The starting design is a nanobody of 114 residues with no well-defined position on its target, the ribosomal silencing factor RsfS from Aeromonadales. Every structure and outcome here is a computational prediction, and none comes from a laboratory measurement.

Target sequence: MIINTTNEFDTTAKLQEAAIRSLESSKALDIIAIDVKEHSSITDTMLICTGTSNRHVCAIADRLVDYLAKHGIHGVEVDGTAEGKWVLADLGNVMVHIMQDEARQRYQLENLYRCMAAGIDEQ

Starting nanobody: QVQLVETGGGLVQPGGSLRLSCTASGFTFSSSYLTWYRQAPGKQRELVAVIERRSDKANYTDSVRGRFTISRDNTKNMVYLQMNSLKPEDTAVYYCNVIVSDSWGQGTQVTVSS

Predicted complex (target, then binder):
């Protein structure tokens, strides 16, 4: 029997779904996805979630990187891990912000990205 | 470590203009956005404007849209905020920041007096 496999993560939607699955399995809180494809030159989707501690934020990021590597996606860049208050994982078409609640409230990234998703013009 | 220095604030009459500057150093490759915030007396700090580091795409809060313009010079590690048609409601301390940074500068005071 010949079993063919396909690249499960070859679209933004598939990559986003895989990332959300990893975040959920790591017990990340308040996971949201904001489609910014029409209004961002950097990425198509912003994922934002909450970790409950420095260690939890870093663990979410580490498990995401490991999960993607097991599915053939290598070289995921992660930044901000030194303090664990806010970590960014750059998946290319999907960017994942993993934040403690106080950082999430302070920077109001959700408001910004929702404004971008609503089609606010370039300057 | 990120270090931020804001300059260009001052006292201005309603309808006037100011240009704020921010020197940002030590920011990392993960910093995809450069931002301005402000904090008025007795209020919480609020996002004002954002610009992508690698493009000219920018966004603004509704209260400043059409009046303020954020820009940057990556070769000088500078971020700017051009503020036109200033109103008393724009009176605040203005701060720049980079995403994925918990460091703040001293800010620069903007006072719009009637």
């Amino acid at each position: 029997m010949i079993i063919n496999t396909t690249n499960e993560f070859d679209t933004t939607a598939k990559l986003q779904e895989a990332a959300i699955r990893s975040l959920e399995s790591s017990k990340a809180l308040d996971i949201i996805a904001i489609d910014v494809k029409e209004h961002s030159s950097i990425t198509d989707t912003m994922l934002i979630c909450t970790g409950t501690s420095n260690r939890h934020v870093c663990a979410i990021a580490d498990r995401l990187v490991d999960y993607l590597a097991k599915h053939g996606i290598h070289g995921v860049e992660v930044d901000g891990t030194a303090e664990g208050k806010w970590v960014l994982a750059d998946l290319g078409n999907v960017m994942v912000h993993i934040m403690q609640d106080e950082a999430r409230q302070r920077y109001q990234l959700e408001n910004l990205y929702r404004c971008m998703a609503a089609g606010i013009d370039e300057q | 470590q990120v270090q931020l220095v804001e300059t260009g604030g001052g006292l201005v009459q309603p309808g006037g203009s100011l240009r704020l500057s921010c020197t940002a150093s030590g920011f990392t490759f993960s910093s995809s956005y450069l931002t301005w915030y402000r904090q008025a007396p007795g209020k919480q700090r609020e996002l004002v404007a954002v610009i992508e580091r690698r493009s000219d795409k920018a966004n603004y809060t509704d209260s400043v849209r059409g009046r303020f313009t954020i820009s940057r010079d990556n070769t000088k590690n500078m971020v700017y905020l051009q503020m036109n048609s200033l109103k008393p409601e724009d009176t605040a301390v203005y701060y720049c920041n980079v995403i994925v940074s918990d460091s703040w500068g001293q800010g620069t005071q903007v006072t719009v007096s009637s």

Residues are numbered sequentially along each chain, not by an antibody convention. Every change is made in the binder, and each step is compared with the parent sequence, the best design up to that point.

True or false: the V100->P variant is predicted to bind less tightly than the starting design?

False; it is predicted to bind far more tightly. With valine at this CDR3 position the nanobody has no settled placement, whereas P100 rests against target D79, W86 and L88. Proline restricts the backbone and offers a compact nonpolar ring, so it may hold the loop in a shape that suits these strand residues. The variant becomes the parent sequence.

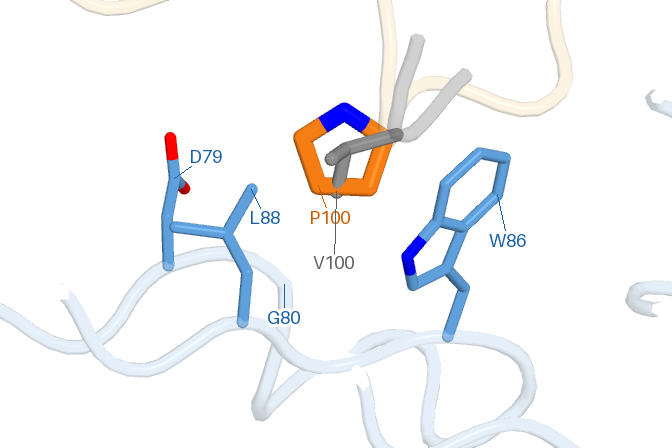
V100->P is shown with the old side chain in gray, the new one in orange, and target D79, G80, W86 and L88 in blue. The close-ups each come from a single predicted structure, whose polar contacts are dashed; the discussion ignores those that don't recur across predictions.

Is Y33->I harmful or helpful to the modelled complex?

Harmful, so the change is dropped. In CDR1, Y33 lies against target L88, H97 and L109, while isoleucine only grazes L88. Binder L47 also loses target Q108, and binder R53 loses target M95, although P100 gains target T81. The shorter, branched side chain probably cannot span the surface that the aromatic ring covers.

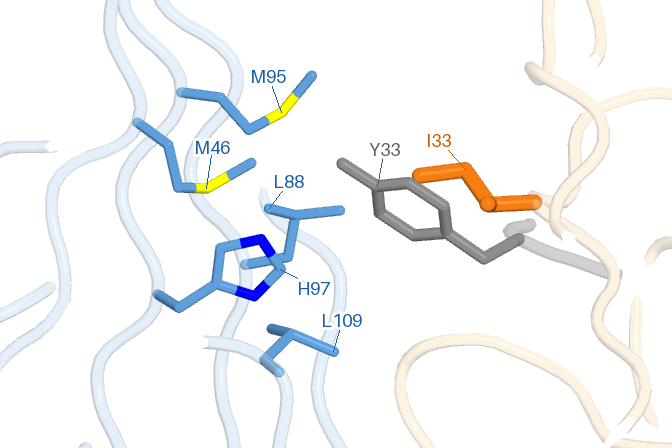
Y33->I is shown with target L88, M95, H97 and L109.

Does R54->K + P100->V improve the binder's predicted affinity?

No, predicted affinity drops sharply, and the parent sequence stands. In CDR2, R54 forms salt bridges with target E77 and D90, while P100 covers target D79, W86 and L88; the variant cannot be placed reliably. Lysine keeps the positive charge, making the return to valine the likelier cause, though this step does not separate the changes.

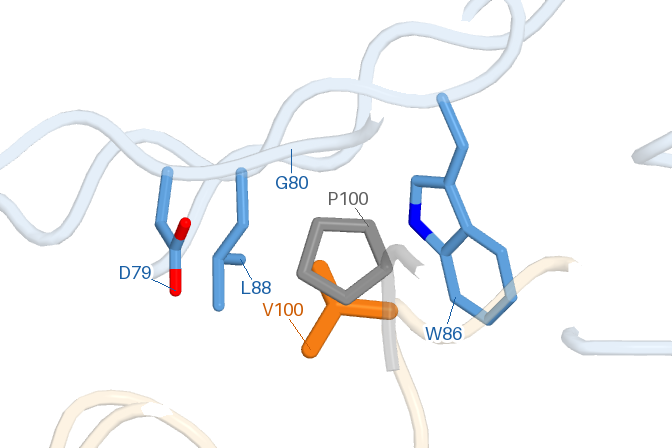
P100->V is shown with target D79, G80, W86 and L88.

Is predicted binding preserved in the N59->G variant?

No, it is reduced, and N59 stays. This CDR2 asparagine hydrogen-bonds to the target's H39 backbone and to Y113, and touches M116. Glycine only brushes target C115 and M116. The nanobody shifts, bringing its F29 onto target D79 and L88 but breaking the salt bridge from its R53 to target E77. The amide's hydrogen bonds seem to help fix the binder's orientation.

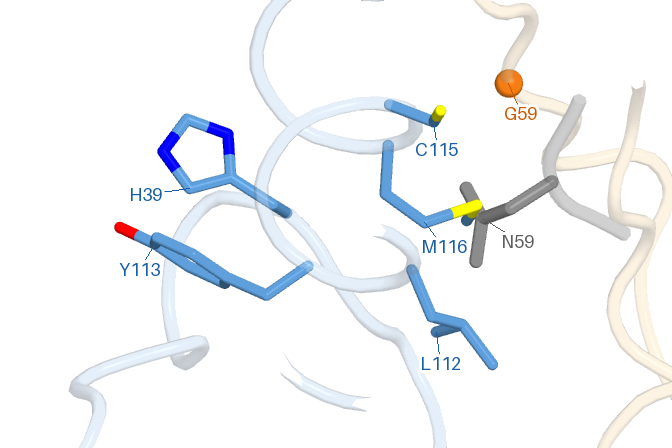
N59->G is shown with target H39, Y113, C115 and M116.

True or false: the R53->S variant is expected to bind less tightly than the parent sequence?

True, modelled binding is weaker, so arginine is retained. In CDR2, R53 pairs its charge with target E77 and lies along L88 and M95. Serine, short and neutral, makes no lasting contact, and binder R54 loses its own salt bridge to E77. Gains elsewhere, including binder V50 against target L112, apparently do not compensate.

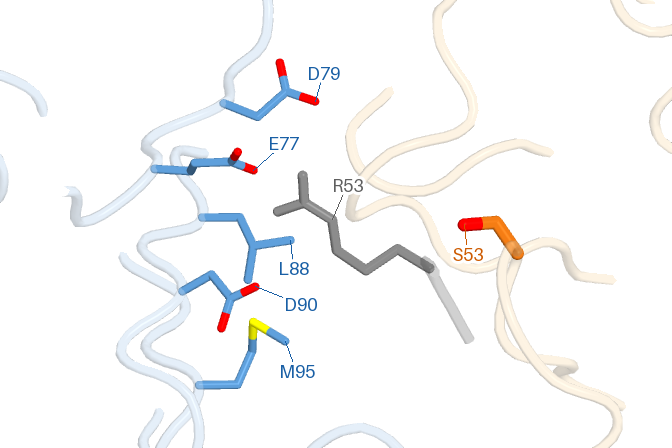
R53->S is shown with target E77, L88, D90 and M95.

Does R54->G + P100->G harm or help the predicted complex?

It harms it greatly, and neither change is kept. The salt bridges from R54 to target E77 and D90, and the fit of P100 against target D79, W86 and L88, give way to an uncertain placement. Glycines remove side chains and may loosen both CDR2 and CDR3, but each one's share is unknown.

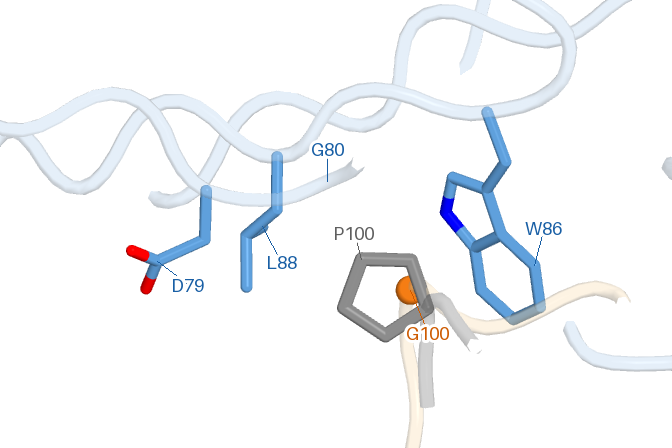
P100->G is shown with target D79, G80, W86 and L88.

Can you tell whether Y33->F improves computed affinity?

It does not; computed affinity is about steady, and the parent sequence keeps tyrosine. Of the target residues that Y33 meets, phenylalanine retains L88 but not H97 or L109, while binder E52 and R53 gain contact with target I42. Set beside the isoleucine result, this suggests that the aromatic ring matters more than its hydroxyl.

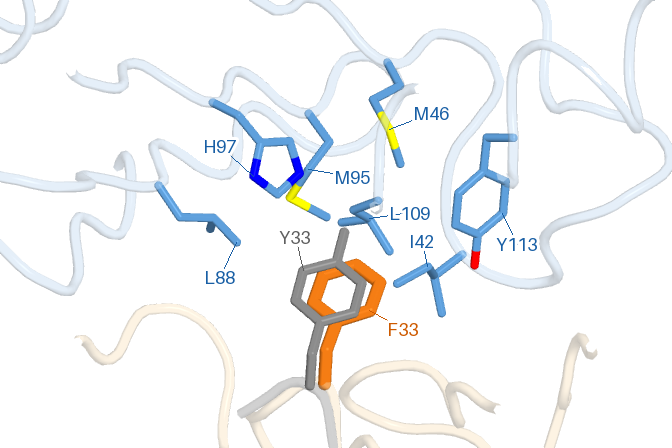
Y33->F is shown with target I42, L88, H97 and L109.

Does the S55->D + P100->G variant preserve modelled binding?

No, it is greatly reduced, and the pair is set aside. In CDR2, S55 hydrogen-bonds to target S41, which aspartate scarcely reaches. G100 merely skims target G80, E83 and W86, in place of proline's close fit on D79, W86 and L88. Losing proline again accompanies a large fall, although an added negative charge may also contribute.

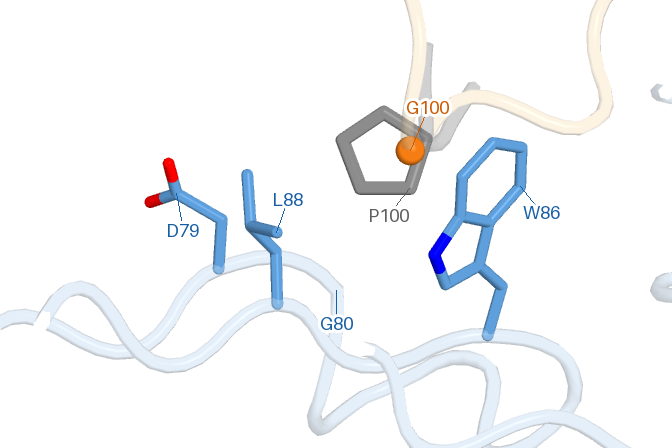
P100->G is shown beside target D79, G80, W86 and L88.

True or false: K57->R + I99->L gives weaker predicted binding than the parent sequence has?

False; predicted binding is tighter, and both changes enter the parent sequence. In CDR2, R57 keeps lysine's contact with target H39 and adds a hydrogen bond to the backbone of target E38. In CDR3, L99 keeps isoleucine's contact with target W86 and also reaches Y107. Some contacts lapse, including the bond from binder S55 to target S41. Both changes preserve the chemistry while altering the shape, and either could account for the gain.

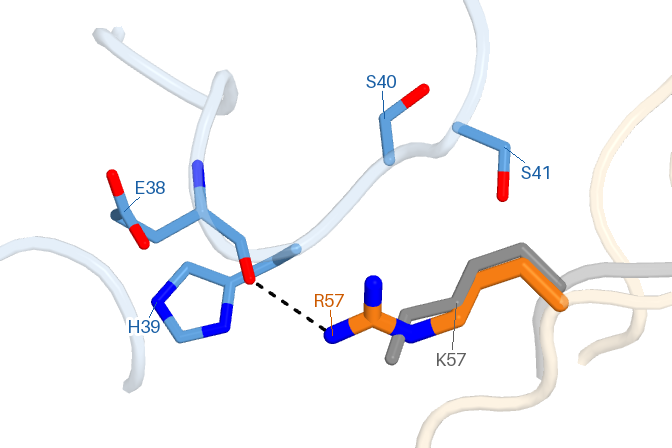
K57->R is shown with target E38, H39, S40 and S41.

Is L99->P harmful or helpful to the computed complex?

Very harmful, so leucine remains. L99 nestles against the aromatic target residues W86 and Y107, but with proline the nanobody finds no dependable position. Proline has less reach, and placing it directly before P100 may force CDR3 into an unsuitable shape.

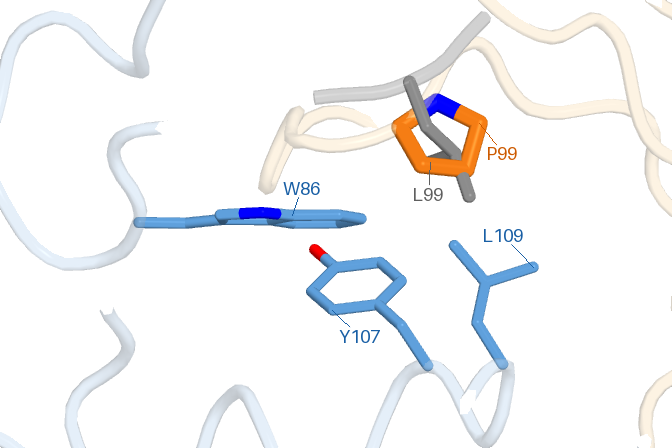
L99->P is laid onto the parent sequence's pose, with target W86, Y107 and L109.

Would you expect E52->F to improve affinity for the target?

No, predicted affinity falls steeply, and glutamate stays. In CDR2, E52 sits against target S40 and hydrogen-bonds to both S40 and Y113. With phenylalanine, no clear arrangement of the complex emerges. A bulky ring cannot replace those bonds and probably fits poorly among the hydroxyl groups.

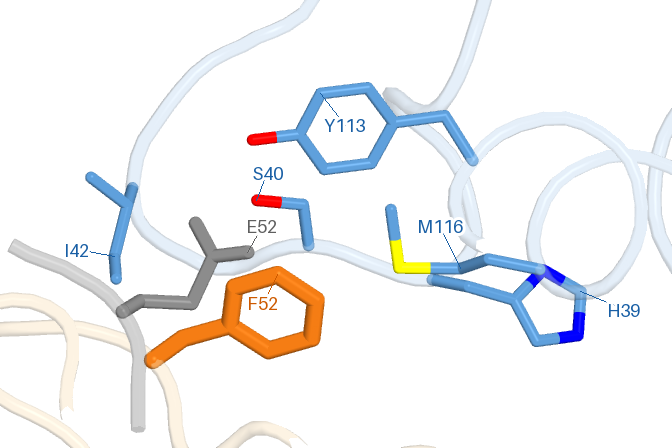
E52->F is shown with target H39, S40, I42 and Y113.

Is computed binding preserved in the S55->H variant?

No, it is much reduced, and the change is discarded. S55 now makes only glancing contact with target S41 and I42. Histidine presses against I42, but binder E52 loses its hold on target S40, and binder R53 loses its salt bridge to target E77. The larger side chain appears to gain its contact by disturbing its CDR2 neighbours.

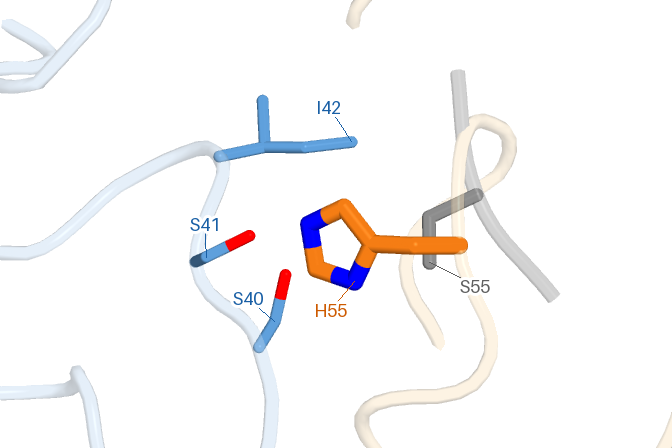
S55->H is shown with target S40, S41 and I42.

True or false: the Y33->R + D102->S variant is modelled to bind less tightly than the parent sequence?

True, by a wide margin, so neither change carries forward. Y33 hydrogen-bonds to target H97 and lies against H97 and L109, while D102 in CDR3 touches target T81 near the like-charged E83. The variant has no convincing placement. Serine might ease that repulsion, and arginine might be costly in a largely nonpolar patch, but their effects cannot be separated.

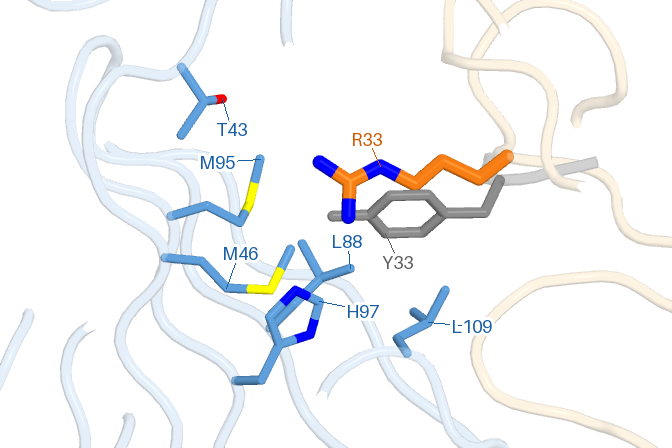
Y33->R is laid onto the parent sequence's pose, with target M46, L88, H97 and L109.

Does P100->A help or harm the modelled complex?

It harms it severely, and proline is kept. In the parent sequence P100 sits on target G80, W86 and L88; with alanine, the binding position becomes uncertain. This step isolates position 100. Since neither alanine nor valine substitutes, the ring's shape or backbone restraint seems to matter beyond simple nonpolar character.

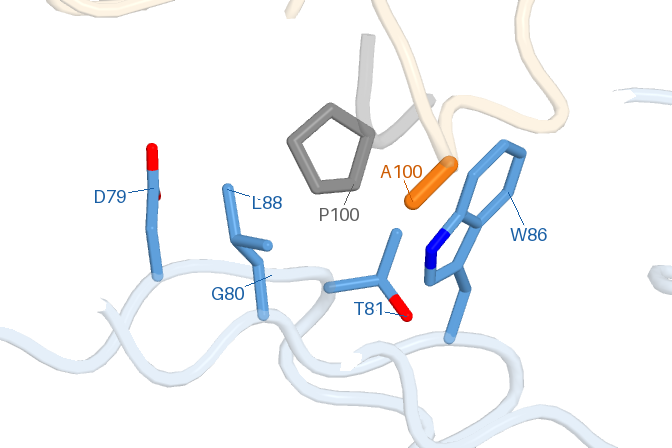
P100->A is shown with target G80, W86 and L88.

Can you say whether E52->D improves predicted affinity?

It does not; predicted affinity drops a long way, and E52 remains. Aspartate touches target I42 but lacks glutamate's hydrogen bonds to S40 and Y113. The nanobody moves, and its Y33 leaves target H97 and L109 for I42. Because the charge is unchanged, glutamate's extra reach is probably what allows those bonds.

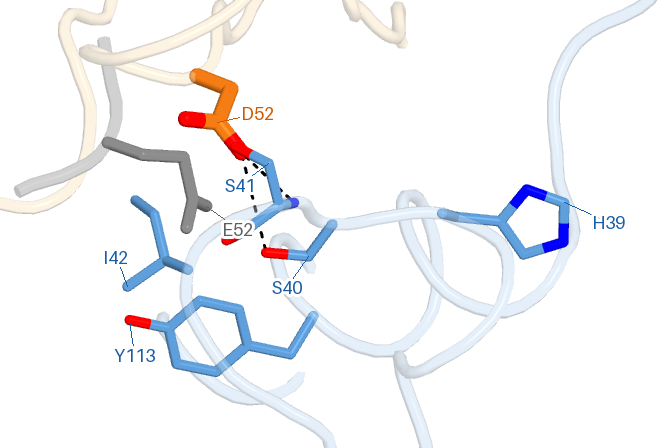
E52->D is shown with target S40, I42 and Y113.

Is predicted binding preserved with S32->L?

Preserved and improved, so L32 joins the parent sequence. Serine at this CDR1 position has no persistent target contact, whereas leucine reaches the nonpolar target residues I42, L88 and M95. Binder T28 and S30 also gain hydrogen bonds to target D79. Covering the hydrophobic patch and adding these bonds plausibly outweighs the lost contacts of binder Y33 with target H97 and binder L47 with target L109.

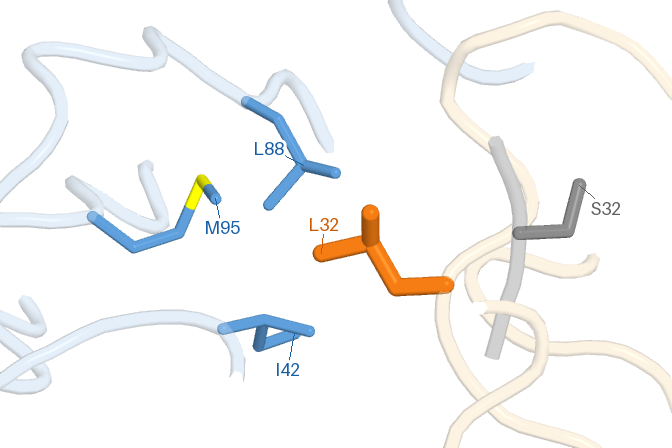
S32->L is shown with target I42, L88 and M95.

True or false: the T28->K variant is predicted to bind less tightly than the parent sequence?

False; predicted binding is roughly equal, and threonine stays. In CDR1, T28 hydrogen-bonds to target D79. Lysine instead forms a salt bridge with D79 and a hydrogen bond to the backbone of target G80. These contacts look favorable and do not explain the absence of a gain.

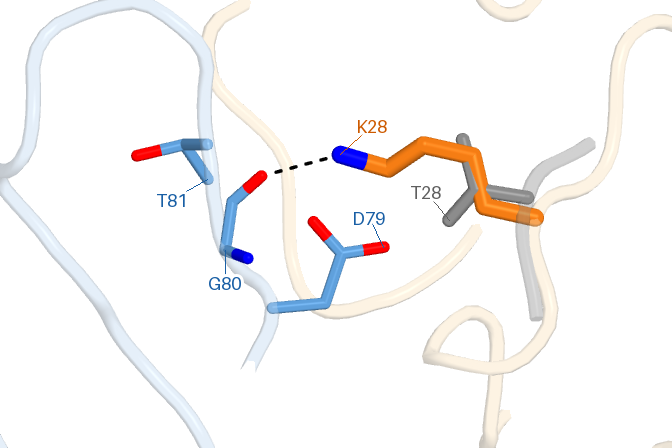
T28->K is shown with target D79, G80 and T81.

The best design overall carries S32->L + K57->R + I99->L + V100->P. It is predicted to bind far better than the starting nanobody, with a confidently modelled interface.

Final sequence: QVQLVETGGGLVQPGGSLRLSCTASGFTFSSLYLTWYRQAPGKQRELVAVIERRSDRANYTDSVRGRFTISRDNTKNMVYLQMNSLKPEDTAVYYCNVLPSDSWGQGTQVTVSS

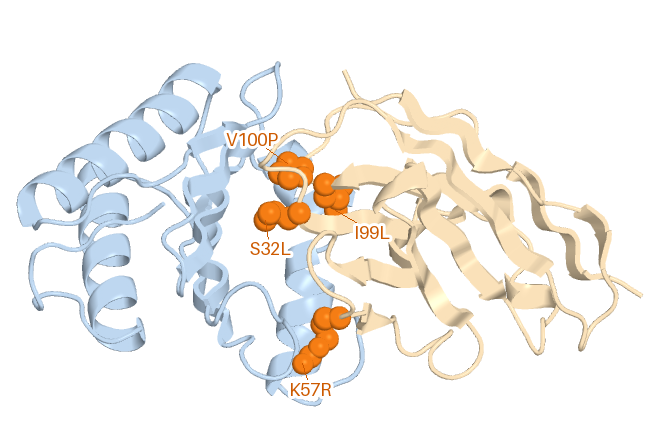
The whole final complex is shown with the target in pale blue, the binder in pale orange, and the side chains that differ from the start as orange spheres.

Against this target, the predictions favor a binder that covers the nonpolar strand and helix surfaces and makes well-placed hydrogen bonds beside them. The clearest preference is for proline at binder position 100, on target W86 and L88. Leucine at 99 extends that contact to target Y107 and L109, leucine at 32 covers target I42, L88 and M95, and position 33 does best with an aromatic ring, either tyrosine or phenylalanine.

Along the target loop from E38 to I42, the predictions favor a polar CDR2: glutamate at 52 to reach target S40, a small serine at 55, and asparagine at 59 to link the target's H39 backbone with Y113. Arginine at 57 suits this loop too, though its benefit is seen only together with L99. Arginine is preferred to serine at 53, although it is not among the final contacts. Elsewhere, binder T28 and S30 bond to target D79, and the untested framework residues Y37, R45, L47 and W104 meet target Y107 or Q108.

The predictions argue against replacing P100, putting proline at 99, stripping the side chain from 59, placing a shorter acid or an aromatic ring at 52, or crowding 55 with histidine. They favor new contacts that leave the CDR2 hydrogen bonds to target H39 and S40 in place.